# Remodelling a nanobody interface with an MntA antitoxin

The starting design was a 116-residue nanobody modelled against a largely helical face of an MntA family adenylyltransferase, a type VII antitoxin from Gammaproteobacteria.

Target: MPQSGQATENATLQAVRALLPALVAQGVSTVIVFGSAARNALHFDSDLDIAVQLAQPLCLAKRQQLIELLTLATGRAIDLIDLRTVGEPLRGQILHTGIRLHGSTEDYANIMQKHVYDMEDFMPYVARLHQERQKAWLK

Starting nanobody: EVQLVESGGGQVETGGSLRLSCQASGSDFSDLQLAWFRQRPGKEREFVATIQPNDVDTTYGSSVKGRFTISRDNAKSTVYLQMNSLKPEDTAVYYCYAHRGAGVSWGQGTQVTVSS

Numbering is sequential along each chain, not by an antibody scheme. All three binder CDRs converged on target H96, which hydrogen-bonded to the backbones of D31 and G101. Binder Q33 and Y97 formed hydrogen bonds with target Y108 and H115, respectively, while framework residues F37, F47 and W106 covered a hydrophobic patch around target M112 and V116.

None of these nanobodies was made or assayed; all structures and binding effects are predictions. Each step modified the parent, meaning the best design up to that point. Substitutions always refer to the binder.

## Step 1: Q33L/Q52G/V56S/A102S

The outcome of Q33L/Q52G/V56S/A102S for predicted engagement of the target was a loss. In CDR2, glycine removed the side chain through which Q52 had hydrogen-bonded to the backbone of target L95 and H96, plausibly a costly deletion. L33 stayed against target H96 but could not bond to Y108, and S102 slipped off target P89. The starting design remained the parent.

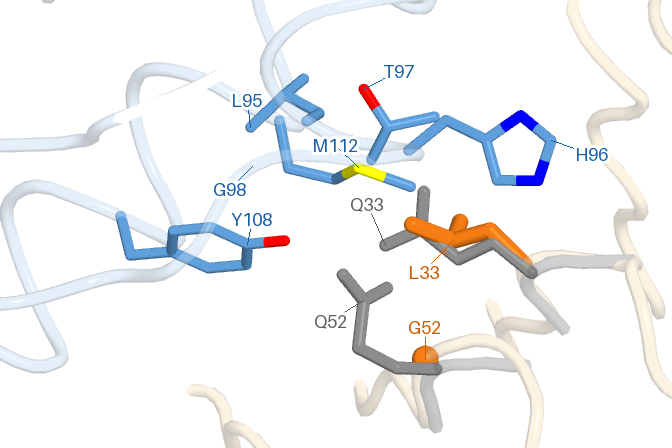
Q33L/Q52G near target L95, H96 and Y108, with old side chains gray, new ones orange and target residues blue. The close-ups each come from a single predicted structure, whose polar contacts are dashed; the text counts only contacts that most of the models share.

## Step 2: Q33H/V56D/D57Y/Y97I

The predicted affinity of the Q33H/V56D/D57Y/Y97I variant, set against the parent, came out far behind. No reliable pose emerged. Binder residues 56 and 57 had been peripheral, whereas Q33 and Y97 were central. Isoleucine cannot reproduce the tyrosine's hydrogen bond to target H115, which makes Y97I one suspect.

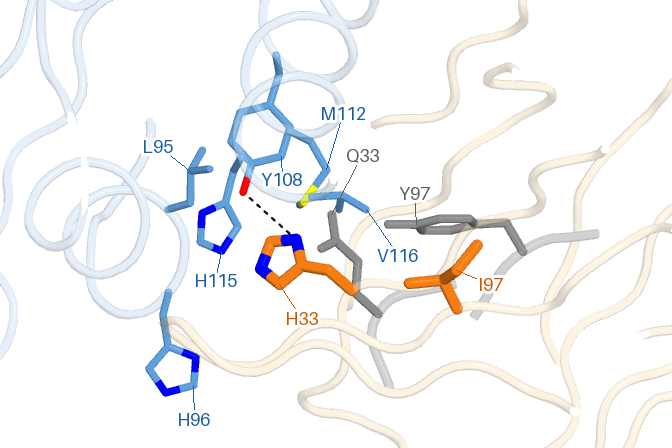
Q33H/Y97I with target H96, Y108, H115 and V116.

## Step 3: D31E/Q33L

The model indicated that D31E/Q33L greatly weakened the interface, leaving the binder's position uncertain. L33 had been compatible with a defined pose in step 1, pointing to glutamate or to this particular pairing. Yet D31 had bonded to target H96 through its backbone, which glutamate shares, so the contacts do not explain the result.

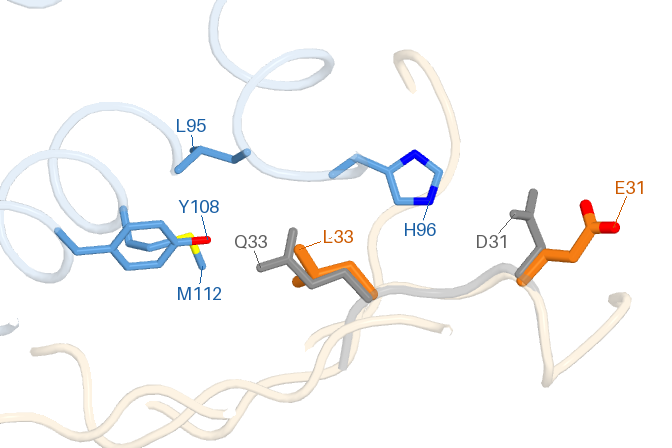
D31E/Q33L overlaid on the parent's pose, near target H96 and Y108.

## Step 4: H99L/V104S

For modelled target engagement, H99L/V104S was an improvement, and the variant became the parent. Leucine gave up the histidine's hydrogen bond to the backbone of target G92, and its contact with H115, but lay against G92, L95 and H96. A nonpolar side chain may suit this site because it is cheaper to strip of water. S104 largely withdrew from target M119, while binder Q33 gained a hydrogen bond to the target H96 backbone and Q52 exchanged its own for one to Y108. Neither CDR3 substitution was tested alone.

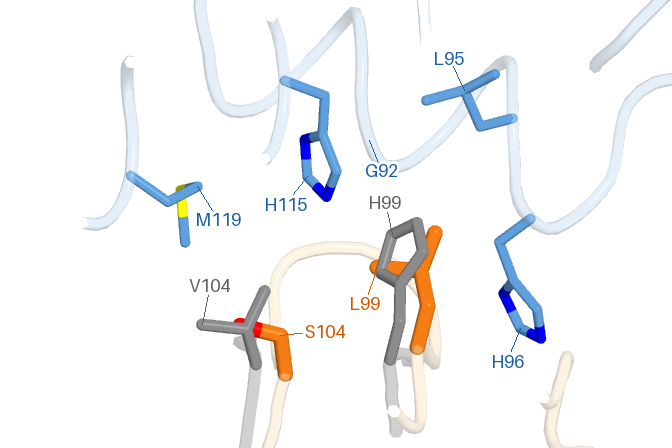
H99L/V104S with target G92, L95, H96, H115 and M119.

## Step 5: L32F/T50F/R100N/A102V

In predicted affinity, L32F/T50F/R100N/A102V fell behind the parent. Where T50 had touched only target Y108, phenylalanine also reached T105, A109 and M112. However, the pose shifted: binder D31 and Q33 lost their hold on target H96, and binder E44 approached the like-charged target D121. The ring may have gained local contact by displacing the binder from better interactions.

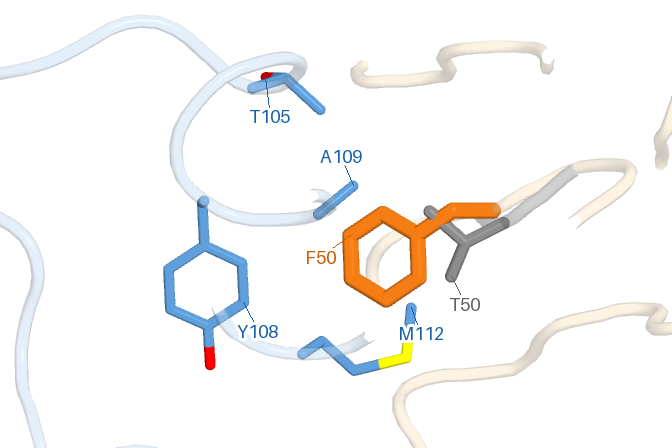
T50F beside target T105, Y108, A109 and M112, with the parent overlaid on the new pose.

## Step 6: P53G/T58Q/Y97R/G101I

According to the model, P53G/T58Q/Y97R/G101I severely weakened the interface, and no pose could be trusted. Arginine replaced an aromatic ring resting against target H115 and V116 with a flexible, charged chain. Isoleucine may also have restricted the CDR3 backbone where G101 bonded to target H96.

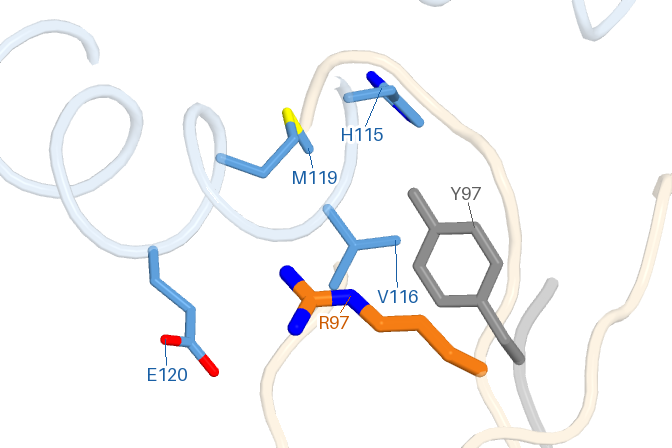
Y97R near target H115, V116, M119 and E120.

## Step 7: Q33F/T59Y/R100Y/A102I

The outcome of Q33F/T59Y/R100Y/A102I for computed engagement was a large loss. F33 contacted target L95, H96 and M112 in place of glutamine's hydrogen bonds, while binder L99 lost touch with L95. Y59 leaned against target R100 without threonine's hydrogen bond to it, and Y100 only grazed target H96. The added bulk may have fitted poorly, despite offering more nonpolar surface.

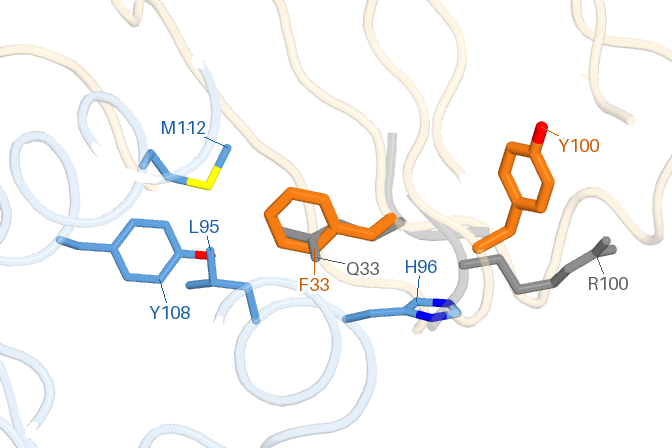
Q33F/R100Y with target L95, H96, Y108 and M112.

## Step 8: R100E/G101R

Against the parent, the predicted affinity of R100E/G101R came out lower. The backbone hydrogen bond from binder residue 101 to target H96 disappeared, and both new side chains merely brushed the target. Glycine permits backbone angles that arginine disfavors, which may have mattered here. A new backbone bond from binder F47 to target Q113 apparently did not compensate.

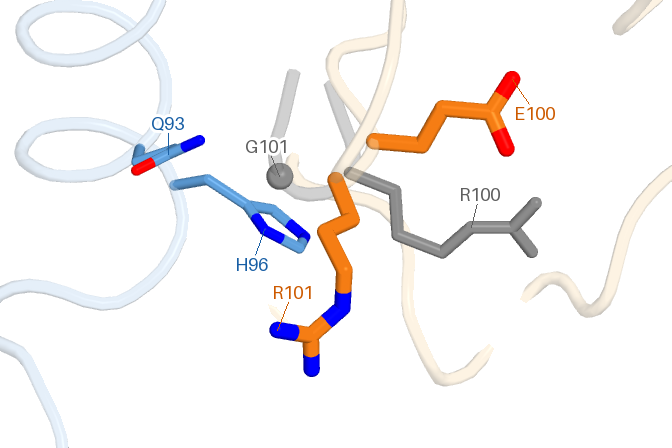
R100E/G101R beside target Q93 and H96.

## Step 9: Y97G/L99I

The model had Y97G/L99I weakening the interface sharply, with no dependable pose. Glycine deleted the ring and hydroxyl that had engaged target H115 and V116. Isoleucine preserved hydrophobicity at position 99, but it branches closer to the backbone and might not match leucine's fit against target G92 and H96.

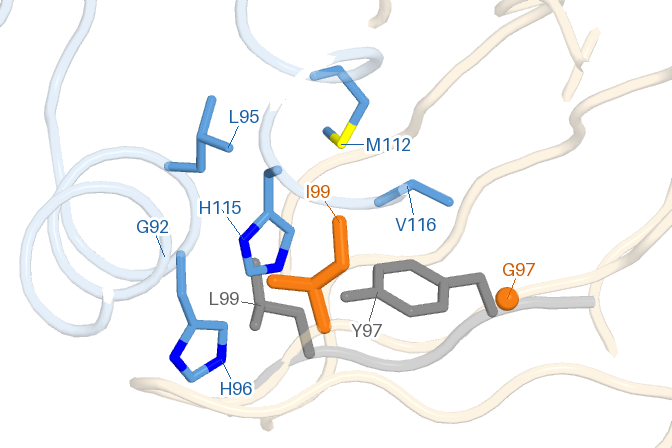
Y97G/L99I with target G92, H96, H115 and V116.

## Step 10: T50I/P53R/L99T/A102E

For predicted engagement, T50I/P53R/L99T/A102E was a major loss, and the binder could not be placed reliably. Threonine shortened the nonpolar side chain facing target G92, L95 and H96, and glutamate put a charge where alanine had met target P89. Either could have hurt, as could the CDR2 changes.

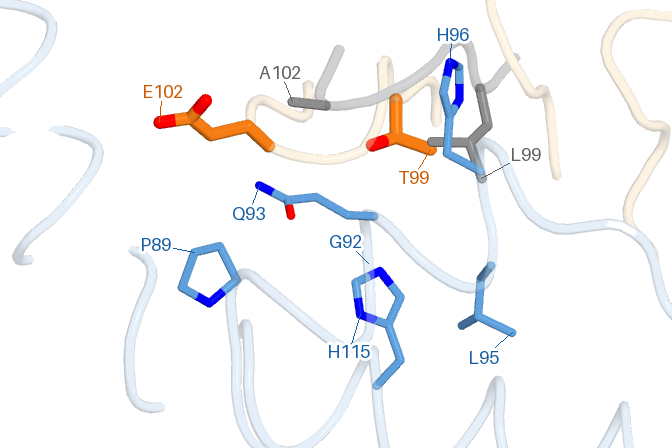
L99T/A102E near target P89, G92, L95 and H96.

## Step 11: Q33L/R100L/A102S/G103R

The predicted affinity of Q33L/R100L/A102S/G103R came out ahead, making it the new parent. L33 traded glutamine's hydrogen bonds for nonpolar contact bridging target H96 and M112. L100 and S102 maintained contact with target H96 and P89, and R103 found no lasting partner. Q33L had accompanied losses in steps 1 and 3, so its value may depend on its neighbours, which now included binder L99.

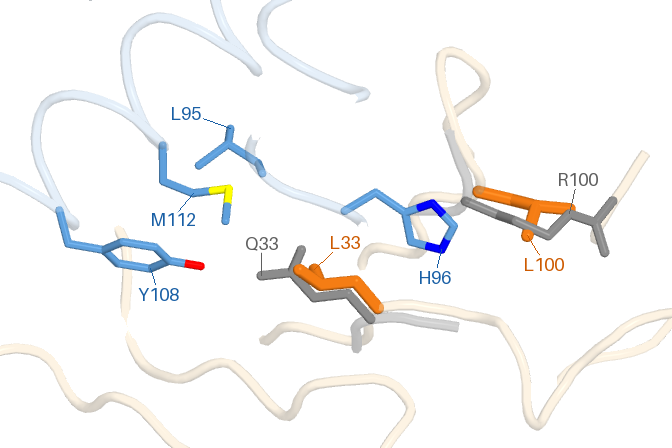
Q33L/R100L with target L95, H96, Y108 and M112.

## Step 12: P53I/L99R/G101E/S102F

In the model, P53I/L99R/G101E/S102F left the interface much weaker. R99 still reached target G92 and H115 but lost H96 and L95, suggesting that a long, charged chain fitted poorly. F102 left target P89, and binder L100 came away from target H96. E101 retained the backbone bond to H96, so that bond did not strictly require glycine.

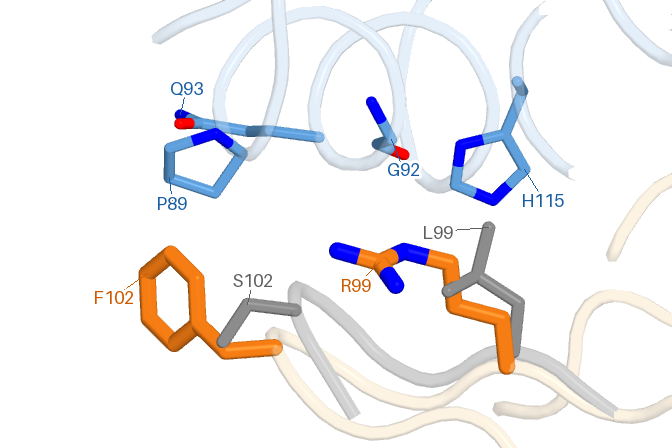
L99R/S102F near target P89, G92, Q93 and H115, with the parent overlaid on the new pose.

## Step 13: T50I/S104R

The outcome of T50I/S104R for modelled engagement was a steep loss. Both side chains gained contacts: I50 reached target M112 as well as Y108, and R104 lay along target M119 and formed a salt bridge with E120. Meanwhile, binder L33 lost target M112 and L99 lost target L95. Crowding by isoleucine is possible, but the contacts hardly explain so large a decline.

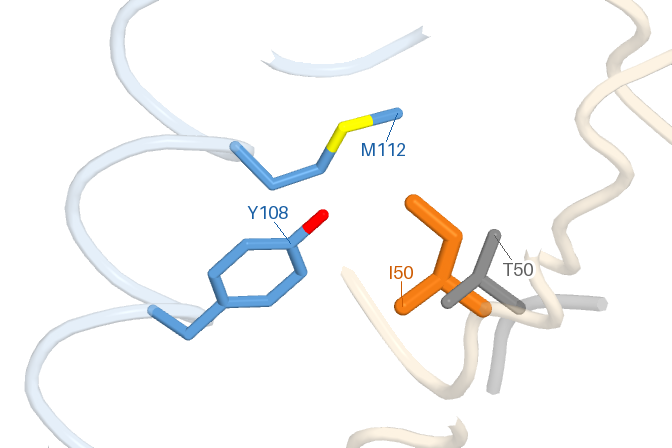
T50I beside target Y108 and M112.

## Step 14: L33V/L99N

Set against the parent, L33V/L99N trailed far behind in predicted affinity. The shorter valine no longer reached target M112. N99 hydrogen-bonded to target G92 and H96 but gave up contact with L95 and H115. The pose moved, costing binder D31 its bond to target H96 and Y97 its packing against target H115 and V116. New hydrogen bonds were seemingly a poor exchange for the leucines' nonpolar bulk.

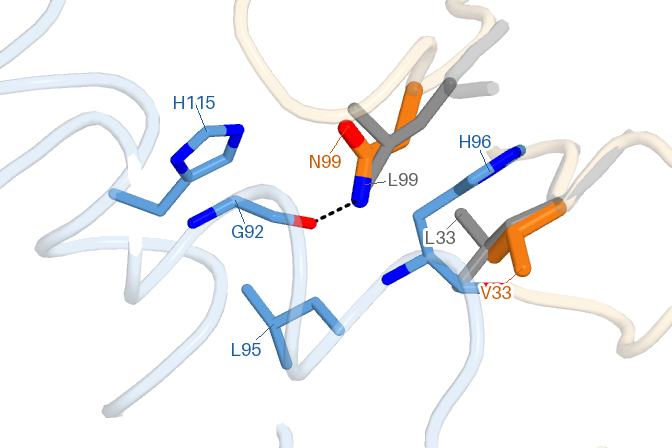
L33V/L99N near target G92, L95, H96 and H115, with the parent overlaid on the new pose.

## Step 15: Y97F/L99H/G101H/S102Y

The model suggested that Y97F/L99H/G101H/S102Y weakened the interface drastically, and it yielded no credible pose. Phenylalanine kept the ring but lacked the hydroxyl that bonded to target H115. L99H reversed part of step 4, and large rings replaced the small binder residues facing target H96 and P89. These effects could not be separated.

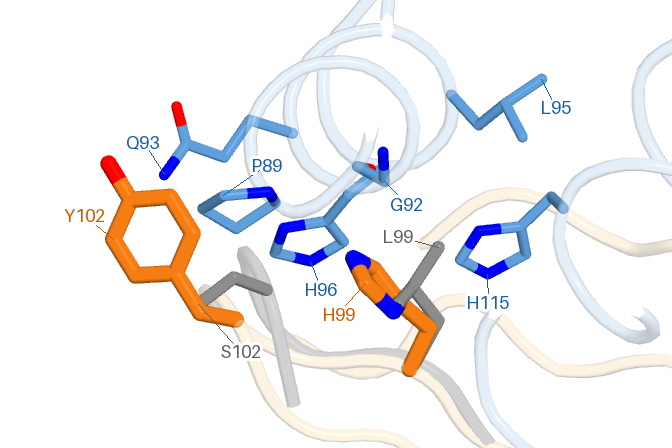
L99H/S102Y overlaid on the parent's pose, near target P89, G92, H96 and H115.

## Step 16: D31W/T59I/L100D/S102T

For predicted engagement, D31W/T59I/L100D/S102T was an improvement, and it was carried forward. W31 preserved the backbone bond to target H96 and added side-chain contact with H96 and T97. I59 stayed against target T105 and Y108 but lost the hydrogen bond to target R100, which instead formed a salt bridge with binder D57. T102 touched target Q93 as well as P89, and binder Q52 gained a bond to the target G98 backbone. Together these gains presumably outweighed the retreat of binder D100 from target H96.

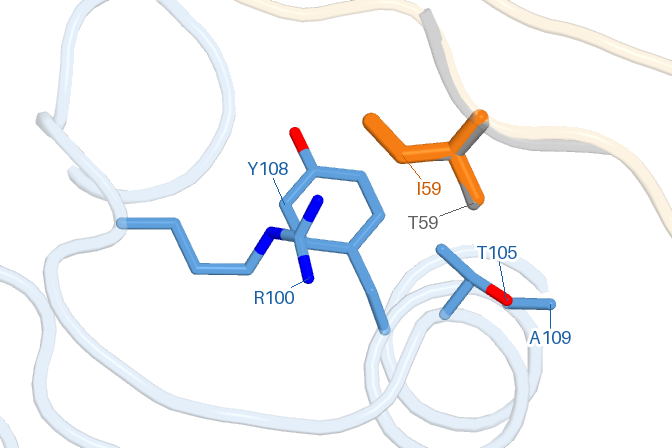
T59I beside target R100, T105, Y108 and A109, with the parent overlaid on the new pose.

## The final design

The step 16 variant was the best overall, with a confidently modelled interface and predicted binding far better than the start. It accumulated D31W/Q33L/T59I/H99L/R100D/A102T/G103R/V104S through steps 4, 11 and 16.

Final nanobody: EVQLVESGGGQVETGGSLRLSCQASGSDFSWLLLAWFRQRPGKEREFVATIQPNDVDTIYGSSVKGRFTISRDNAKSTVYLQMNSLKPEDTAVYYCYALDGTRSSWGQGTQVTVSS

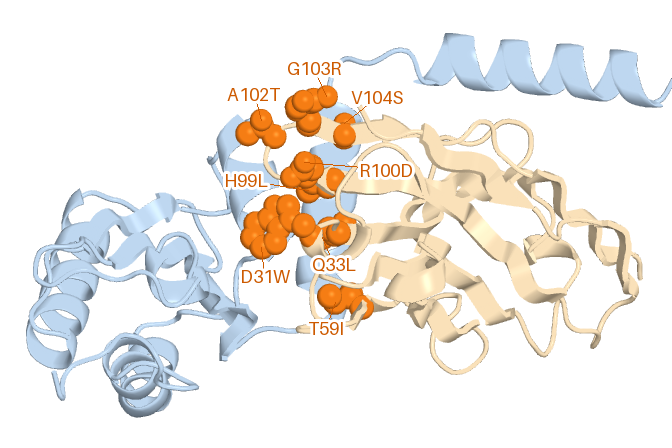
The final complex, with the target pale blue, the binder pale orange and side chains differing from the start as orange spheres.

## What the target wants from a binder

Because substitutions came in groups, these preferences are inferences. The predictions favored enclosing target H96 with tryptophan at binder position 31 and leucines at 33 and 99, while preserving backbone hydrogen bonds from positions 31 and 101. The patch around target M112 and V116 suited aromatic cover from binder F37, F47, W106 and Y97, with the tyrosine also bonding to target H115. At the margins, binder Q52 bonded to the target backbone, D57 paired with target R100, I59 met target T105 and Y108, and a small residue at 102 fitted against target P89. Binder position 100 accepted quite different side chains.

The predictions argued against replacing binder Y97, L99 or G101, enlarging T50, or placing an aromatic ring at 102, since every variant doing so fell behind its parent. Extra contacts were not enough in themselves, especially when they came with a looser hold on target H96 and M112.